# Fitting a nanobody to the helices of a winged helix protein

A tyrosine on the target's first helix is the landmark of this site, offering both an aromatic face and a hydrogen-bonding hydroxyl beside a largely hydrophobic surface. The target is a winged helix DNA-binding domain-containing protein from Candidatus Marsarchaeota group 2, and the binder is a nanobody. Nothing here is measured experimentally: all structures and binding effects are computed predictions.

Target: MSERVKIRLYILLTLYVYRELSFMGIYKILNGRFKLTKGRLDYHLKQLCQEGLLTYRKSFPFLDGSRVKYRITQKGIDEITEIRNMIEVHIGDFDNEH

Starting nanobody: EVQLAESGGGLVEPGGSLRLSCAASGRISIILLMGWGRQAPGKQRELVATIFIFGATYYVDSVKGRFTISRDNAKNTVYLQMNSLKPEDTAVYYCNALALLASGTLEESWGQGTQVTVSS

This is the structural model for those sequences.
């Protein structure tokens, strides 16, 4: 399973469990695992939104700023179940390496 | 379909330690993540620690450095080692799991909860 697929899966799982997170919220969860730059995370989030797997909203700003909050869509949830074969193969490969 | 069996709660003095465990069972294909939430009286439930399918962990800031989540994949069991406990850690602690079932369905499950009380 490619690093791209792992990063996408972790984003979907994270938003499924935490419901709604800012860019920095997602970054804090993923950064230690993947050595992910903010630019690379931004690219993945934009791609997932373009594919309809995530959605976003602007939170109500206390000042004249907008903050983006991300959520998983139903299509994103379905994607988790559709890649279960790839998840199972990766677990098998990991076990064989040990 | 997924059953979560929690244990390890109790009464402890400030600065003490507890270890919670939770075993997952049922017709599970893959456990995608496991974790712990807690709910104090009059407050909303909050997730405090999560361990993901490939080993990544996350902690809420209030427990970082004091709590450690770990798992035993052979037993589908997650543990929460809670050190340096404070009165504000007092809550019911709930095990949480997100799993792909053998049926192919994605299911999020919560345990029944175990009480943790930190008081002198």
């Amino acid at each position: 399973m490619s690093e791209r697929v792992k990063i996408r899966l972790y984003i979907l799982l994270t938003l499924y469990v935490y419901r709604e997170l800012s860019f920095m919220g997602i970054y804090k969860i993923l950064n230690g695992r993947f050595k992910l730059t903010k630019g690379r995370l931004d690219y993945h989030l934009k791609q997932l939104c373009q594919e309809g797997l995530l959605t976003y909203r602007k939170s109500f700003p206390f000042l004249d700023g907008s903050r983006v909050k991300y959520r998983i869509t139903q299509k994103g949830i379905d994607e988790i179940t559709e890649i279960r074969n790839m998840i199972e193969v990766h677990i098998g490969d990991f076990d064989n390496e040990h | 379909e997924v059953q979560l069996a929690e244990s390890g709660g109790g009464l402890v003095e400030p600065g003490g330690s507890l270890r919670l465990s939770c075993a997952a069972s049922g017709r599970i294909s893959i456990i995608l993540l496991m974790g712990w939430g807690r709910q104090a009286p009059g407050k909303q439930r909050e997730l405090v620690a999560t361990i993901f399918i490939f080993g990544a962990t996350y902690y809420v800031d209030s427990v970082k450095g004091r709590f450690t989540i770990s798992r035993d994949n052979a037993k589908n069991t997650v543990y929460l080692q809670m050190n340096s406990l404070k009165p504000e850690d007092t809550a019911v602690y709930y095990c949480n799991a997100l799993a792909l079932l053998a049926s192919g369905t994605l299911e999020e499950s919560w345990g029944q909860g175990t009480q943790v009380t930190v008081s002198s």

Numbering is sequential along each chain and follows no antibody scheme. Each mutant is compared with the parent, meaning the best design up to that point.

## Around target Arg84 and CDR1

The first mutant is Gly104→Asn in CDR3, where glycine only grazes target Thr81 and Arg84. It outperforms the start in silico and becomes the parent. Asn104 lies against Arg84 and hydrogen bonds to it, while binder Ser29 gains a hydrogen bond to the same arginine. A neutral polar side chain probably gives the guanidinium group a partner that glycine cannot offer.

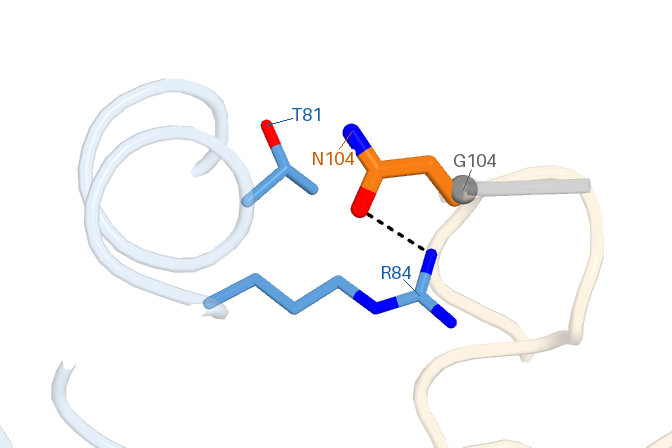
Gly104→Asn beside target Thr81 and Arg84, with the old side chain gray, the new one orange and target residues blue. Throughout, dashed lines are the polar contacts of just the one model drawn; a bond that most other predictions lack is treated as absent in the text.

Ser29→Arg replaces that CDR1 serine, which hydrogen bonds to target Arg84 and Glu88. The edit is predicted to weaken binding sharply and is dropped. The arginine forms a salt bridge with Glu88 but also brings positive charge close to Arg84. Repulsion and the lost serine hydrogen bonds likely outweigh the new ion pair.

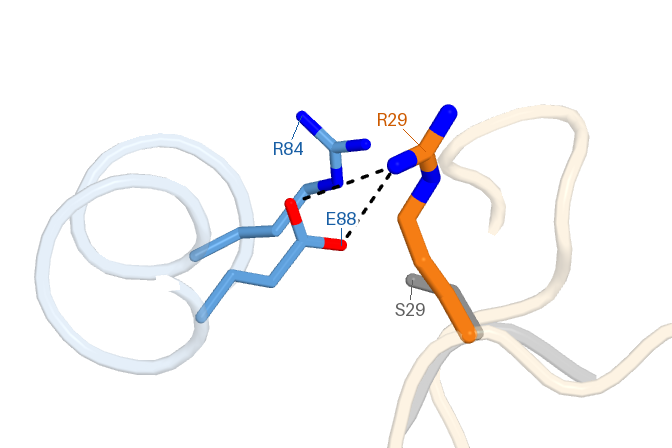
Ser29→Arg with target Arg84 and Glu88.

Leu32→Met changes a CDR1 residue resting against target Leu13. This mutant underperforms in silico, so leucine stays. Methionine still reaches Leu13, but neighboring contacts shift, with binder Ile30 leaving target Glu88 and binder Phe54 leaving target His90. The branched, less flexible leucine may hold the surrounding loops in place better.

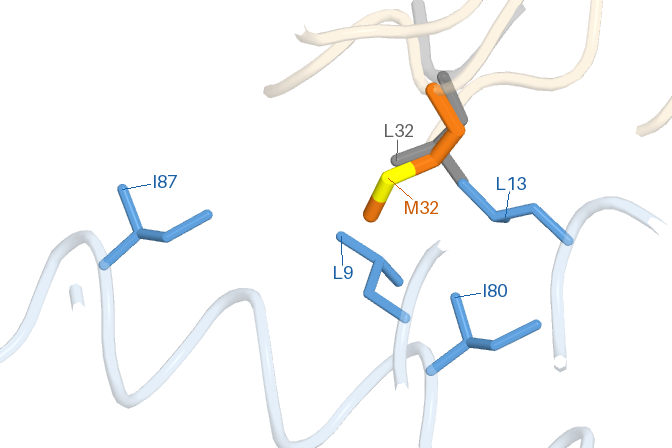
Leu32→Met among target Leu9, Leu13, Ile80 and Ile87.

## CDR2 along the target's first helix

Binder Ile53 contacts target Ile91, and its backbone hydrogen bonds to Tyr10, the landmark tyrosine. With Ile53→Leu, predicted binding is much weaker, and the edit is rejected. Leucine touches both Ile87 and Ile91, yet the backbone hydrogen bond disappears. Branching at the beta carbon may help set the loop's shape here, something leucine's equal size cannot replace.

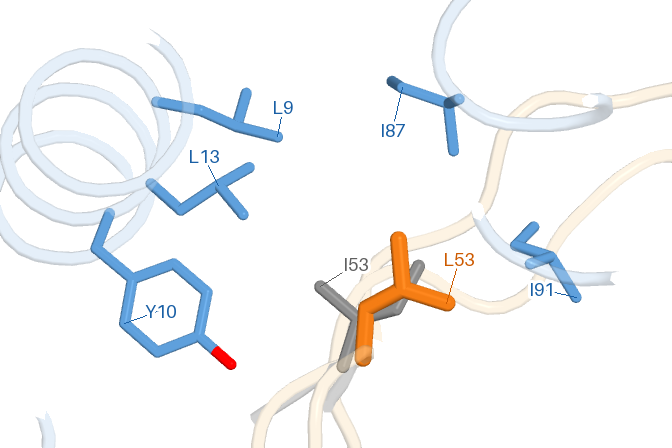
Ile53→Leu near target Tyr10, Ile87 and Ile91.

Next door, Phe52→Trp enlarges a ring seated among target Tyr10, Leu13, Thr14 and Ile29. The mutant underperforms badly in silico and is discarded. No reliable complex is modelled, so there are no new contacts to read. Plausibly the fused indole is too broad for this enclosed space.

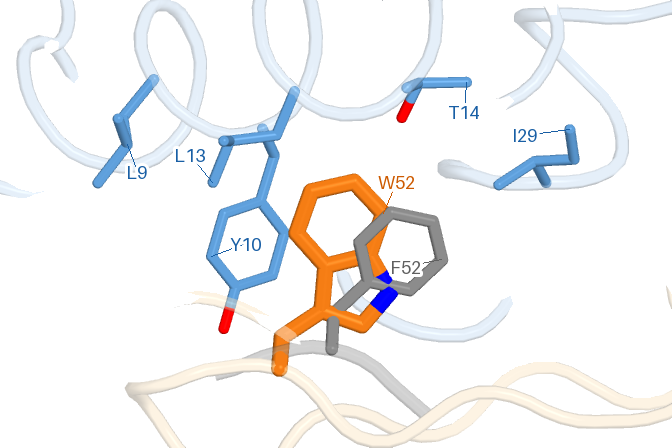
Phe52→Trp with target Tyr10, Leu13, Thr14 and Ile29.

Thr50→Phe replaces a CDR2 residue that hydrogen bonds to target Tyr18. Predicted binding is essentially unchanged, and the parent keeps threonine. The new ring contacts target Tyr18 and Ile29, but binder Tyr58 loses Tyr18, and binder Phe52 trades Thr14 and Ile29 for target Leu30. The ring seems mostly to take over surface its neighbors already cover.

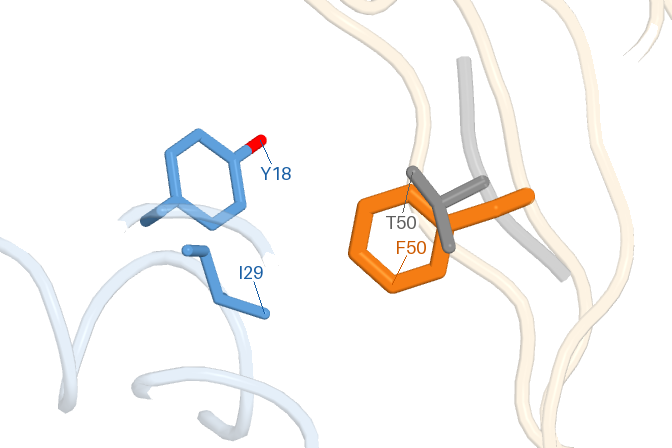
Thr50→Phe beside target Tyr18 and Ile29.

## The Tyr16 and Val17 patch and the CDR2 loop

Leu98→Val shortens a CDR3 side chain lying against target Tyr16 and Val17. The edit is predicted to strengthen binding and joins Asn104 in the parent. Valine keeps both partners, while binder Tyr58 picks up target Lys28 and binder Phe52 lets go of Thr14. These contacts do not clearly explain the gain, though a compact side chain may let the surfaces settle together more easily.

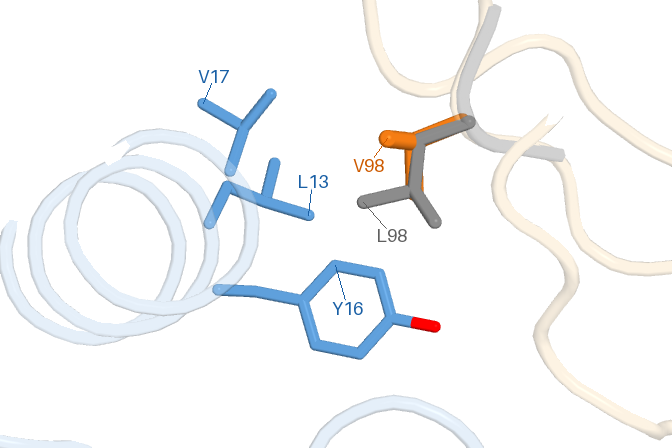
Leu98→Val with target Leu13, Tyr16 and Val17.

The next mutant is Ile53→Val + Ala56→Tyr + Glu108→Phe. In the parent, Ile53 contacts target Ile91, Ala56 touches target Tyr10 and Arg33, and CDR3's Glu108 merely skims target Tyr16 and Val17. The combination outperforms the parent in silico by a wide margin, and all three edits carry forward.

Val53 keeps Ile91 and makes the backbone hydrogen bond to Tyr10. Tyr56 spreads across target Tyr10, Gly32 and Arg33 and hydrogen bonds to the backbone of target Ile29. Phe108 covers Tyr16 and Val17, a patch that should suit a ring better than a carboxylate, and binder Leu106 gains a backbone hydrogen bond to Tyr16. Each change is chemically sensible, but none can be credited alone.

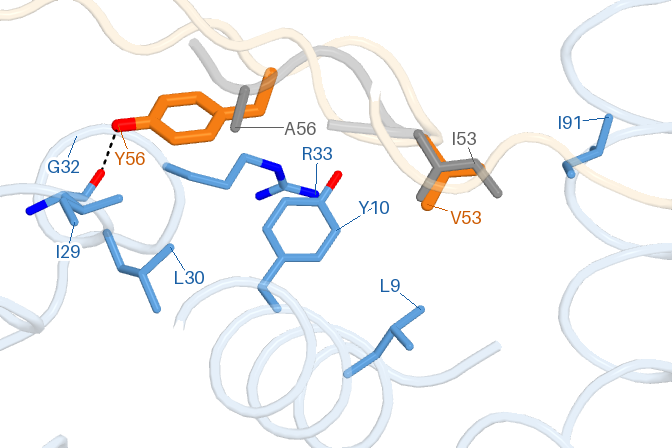
Ala56→Tyr and Ile53→Val with target Tyr10, Ile29, Gly32, Arg33 and Ile91.

Gly55→Gln + Tyr58→Lys + Phe108→Tyr alters a glycine just within reach of target Tyr10, a tyrosine against target Ile29, and the ring covering target Tyr16 and Val17. Together they are predicted to weaken binding severely, and none is kept. The model cannot place this mutant with confidence. Glutamine might strain the CDR2 turn, or lysine might be repelled by target Lys28, but the cause is not isolated.

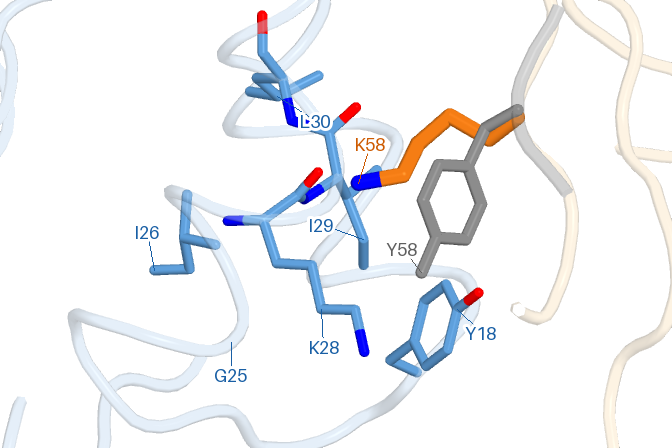
Tyr58→Lys, overlaid on the parent's pose, near target Tyr18, Lys28 and Ile29.

## Between target Tyr10 and Ile91

Val53→Tyr puts a ring where valine contacts target Ile91 and makes its backbone hydrogen bond to Tyr10. In silico the mutant underperforms heavily, so valine remains. Tyrosine loses both interactions and only brushes Ile87, while binder Ile30 and Leu32 lose their hold on that residue. Like the leucine result, this suggests a position suited to a compact, beta-branched side chain.

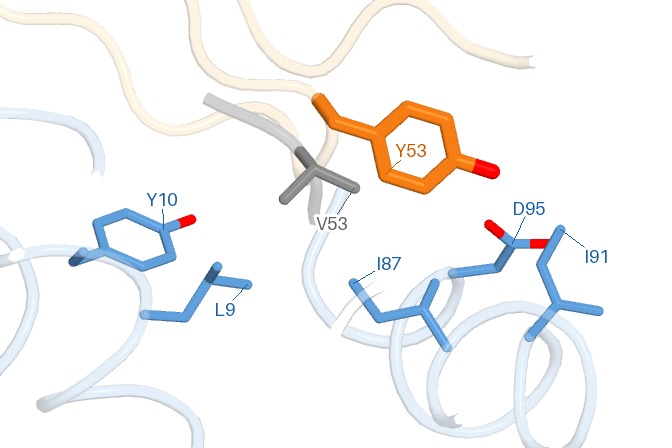
Val53→Tyr among target Tyr10, Ile87 and Ile91.

Ile30→Leu + Phe54→Asp + Tyr56→Phe spans CDR1 and CDR2. Ile30 contacts target Ile87 and Glu88, and Phe54 touches target Met1, Tyr10, Ile87, His90 and Ile91. Tyr56 lies over target Tyr10, Gly32 and Arg33, bonding to the target Ile29 backbone. The set is predicted to weaken binding and is not adopted.

Binder Leu30 moves to Arg84. Asp54 gains a hydrogen bond to Tyr10 and a salt bridge with Arg33 but gives up the ring's hydrophobic contacts. Phe56 loses Tyr10 and the hydrogen bond, and Val53 disengages too. The new polar pairs apparently cannot repay these combined losses.

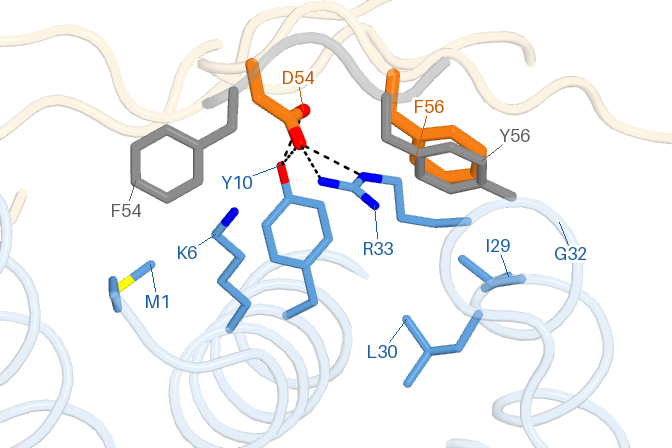
Phe54→Asp and Tyr56→Phe with target Met1, Tyr10, Ile29, Gly32 and Arg33.

Phe54→Ile changes only the ring that spans target Met1, Tyr10, Ile87, His90 and Ile91. Predicted binding weakens drastically, and phenylalanine stays. No trustworthy binding geometry emerges. Hydrophobicity alone seems insufficient here, and the reach of a flat ring probably matters.

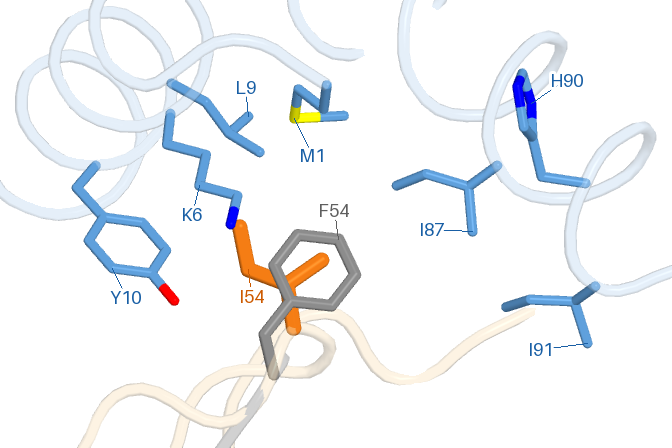
Phe54→Ile surrounded by target Met1, Tyr10, Ile87, His90 and Ile91.

## Across the hydrophobic face to Arg84 and Glu88

In Phe52→Leu + Val98→Thr + Phe108→Glu, the old residues contact target Tyr10 and Leu13, Tyr16, and Tyr16 and Val17, respectively. This mutant greatly underperforms in silico and is set aside. Its placement on the target is too uncertain to interpret. Every edit removes nonpolar surface from a hydrophobic contact, which is a likely explanation, though their shares are unknown.

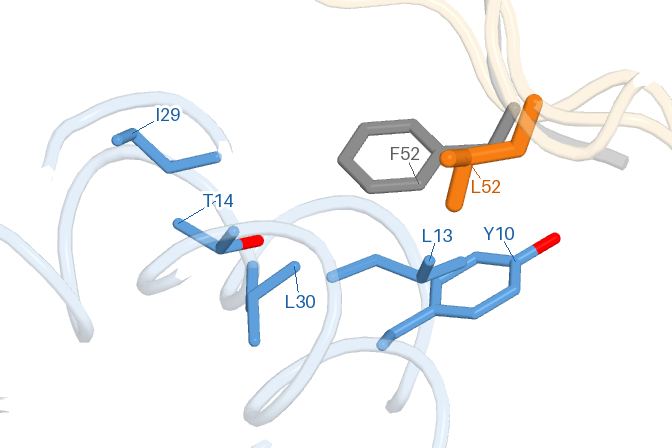
Phe52→Leu, superimposed on the parent's pose, with target Tyr10, Leu13 and Thr14.

Asn104→His swaps the CDR3 residue that hydrogen bonds to target Arg84. It performs about as well as the parent in silico, and asparagine is retained. Histidine also hydrogen bonds to Arg84 and leans against it. The position appears to need a polar partner for the arginine more than one particular shape.

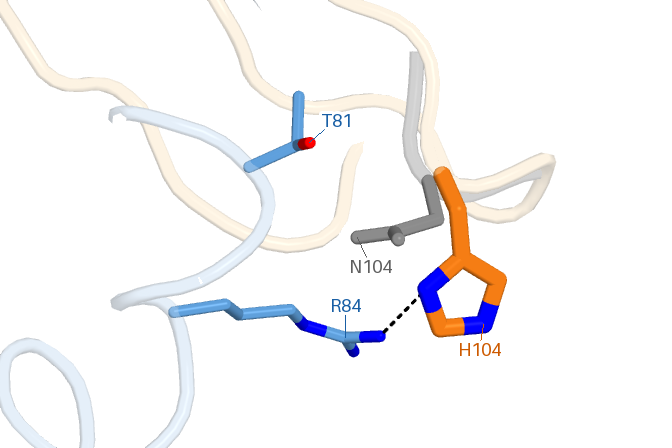
Asn104→His beside target Thr81 and Arg84.

Leu32→Val + Leu33→Glu + Phe108→Leu changes the binder's contacts with target Leu13 and Ile87, Val17, and Tyr16 and Val17, in that order. A large loss of binding is predicted, and the parent stands. The complex is no longer modelled convincingly. A carboxylate against Val17 is an obvious suspect, but shrinking the other two side chains could matter as much.

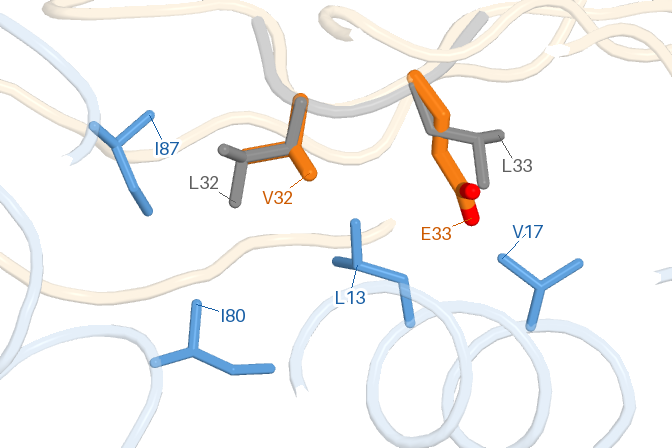
Leu33→Glu and Leu32→Val, laid over the parent's pose, with target Leu13, Val17 and Ile87.

Phe52→Tyr adds a hydroxyl to the ring against target Tyr10 and Leu13. The predicted effect on binding is negligible, so phenylalanine remains. Tyrosine keeps both contacts and hydrogen bonds to target Thr14, while the backbone hydrogen bond to Tyr10 passes from binder Val53 to Phe54. The new bond may only repay the cost of taking the hydroxyl out of water.

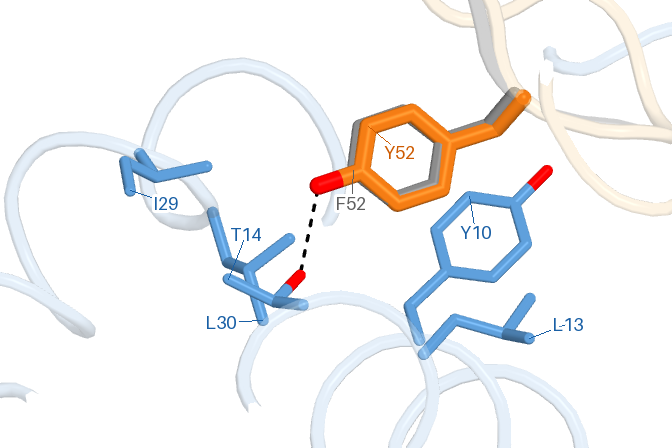
Phe52→Tyr with target Tyr10, Leu13 and Thr14.

Ile30→Thr makes a polar residue of the CDR1 side chain touching target Ile87 and Glu88. The mutant roughly matches the parent in silico and is not carried forward. Threonine gives up those nonpolar contacts and hydrogen bonds to Glu88, apparently an even trade at this mixed edge.

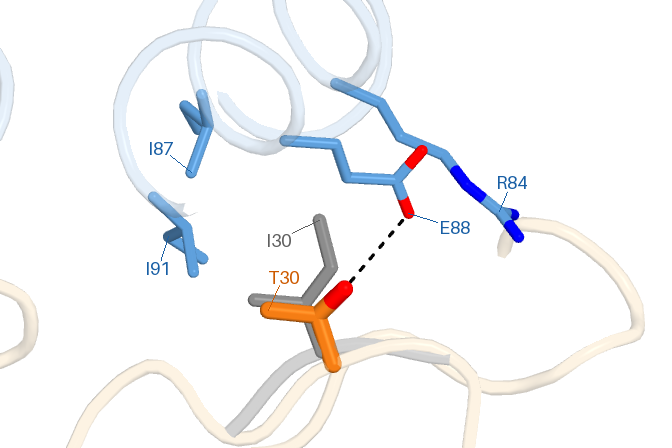
Ile30→Thr near target Arg84, Ile87 and Glu88.

## The whole interface

The best design carries Ile53→Val + Ala56→Tyr + Leu98→Val + Gly104→Asn + Glu108→Phe. It far outperforms the starting nanobody in silico, and its interface is predicted with confidence.

Final nanobody: EVQLAESGGGLVEPGGSLRLSCAASGRISIILLMGWGRQAPGKQRELVATIFVFGYTYYVDSVKGRFTISRDNAKNTVYLQMNSLKPEDTAVYYCNAVALLASNTLEFSWGQGTQVTVSS

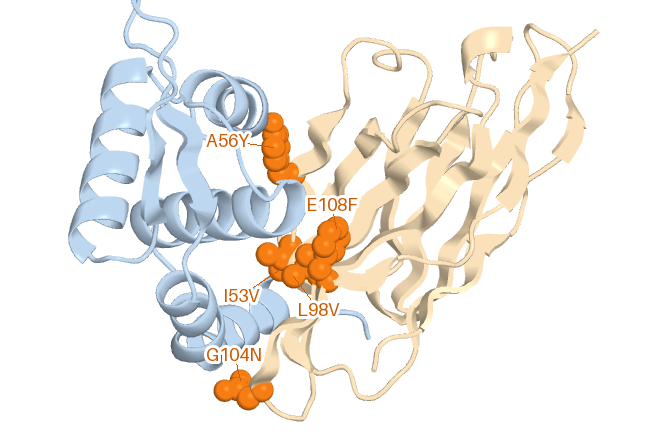
The final complex, with the target pale blue, the binder pale orange and side chains that differ from the start shown as orange spheres.

The predictions favor a close-fitting CDR2 around target Tyr10. That means a single aromatic ring, Phe or Tyr, at binder position 52, a small beta-branched residue at 53, and Phe at 54 reaching toward target His90 and Ile91. Tyr56 extends this cluster to the target's Ile29 backbone and Arg33, although its benefit is seen only in combination.

Over target Leu13, Tyr16 and Val17, the favored surface is nonpolar: binder Leu32, Leu33, compact Val98 and Phe108, with the evidence for 33 and 108 coming from combined edits. At target Arg84, the predictions prefer neutral hydrogen-bonding partners, Ser at binder position 29 and Asn or His at 104. Binder positions 30 and 50 accept either the polar or the nonpolar option tried alone.

The predictions argue against positive charge beside Arg84, Met at binder position 32, Trp at 52, Leu or Tyr at 53, and loss of the ring at 54. They also disfavor combinations that trade hydrophobic coverage for charge, even when a new salt bridge appears.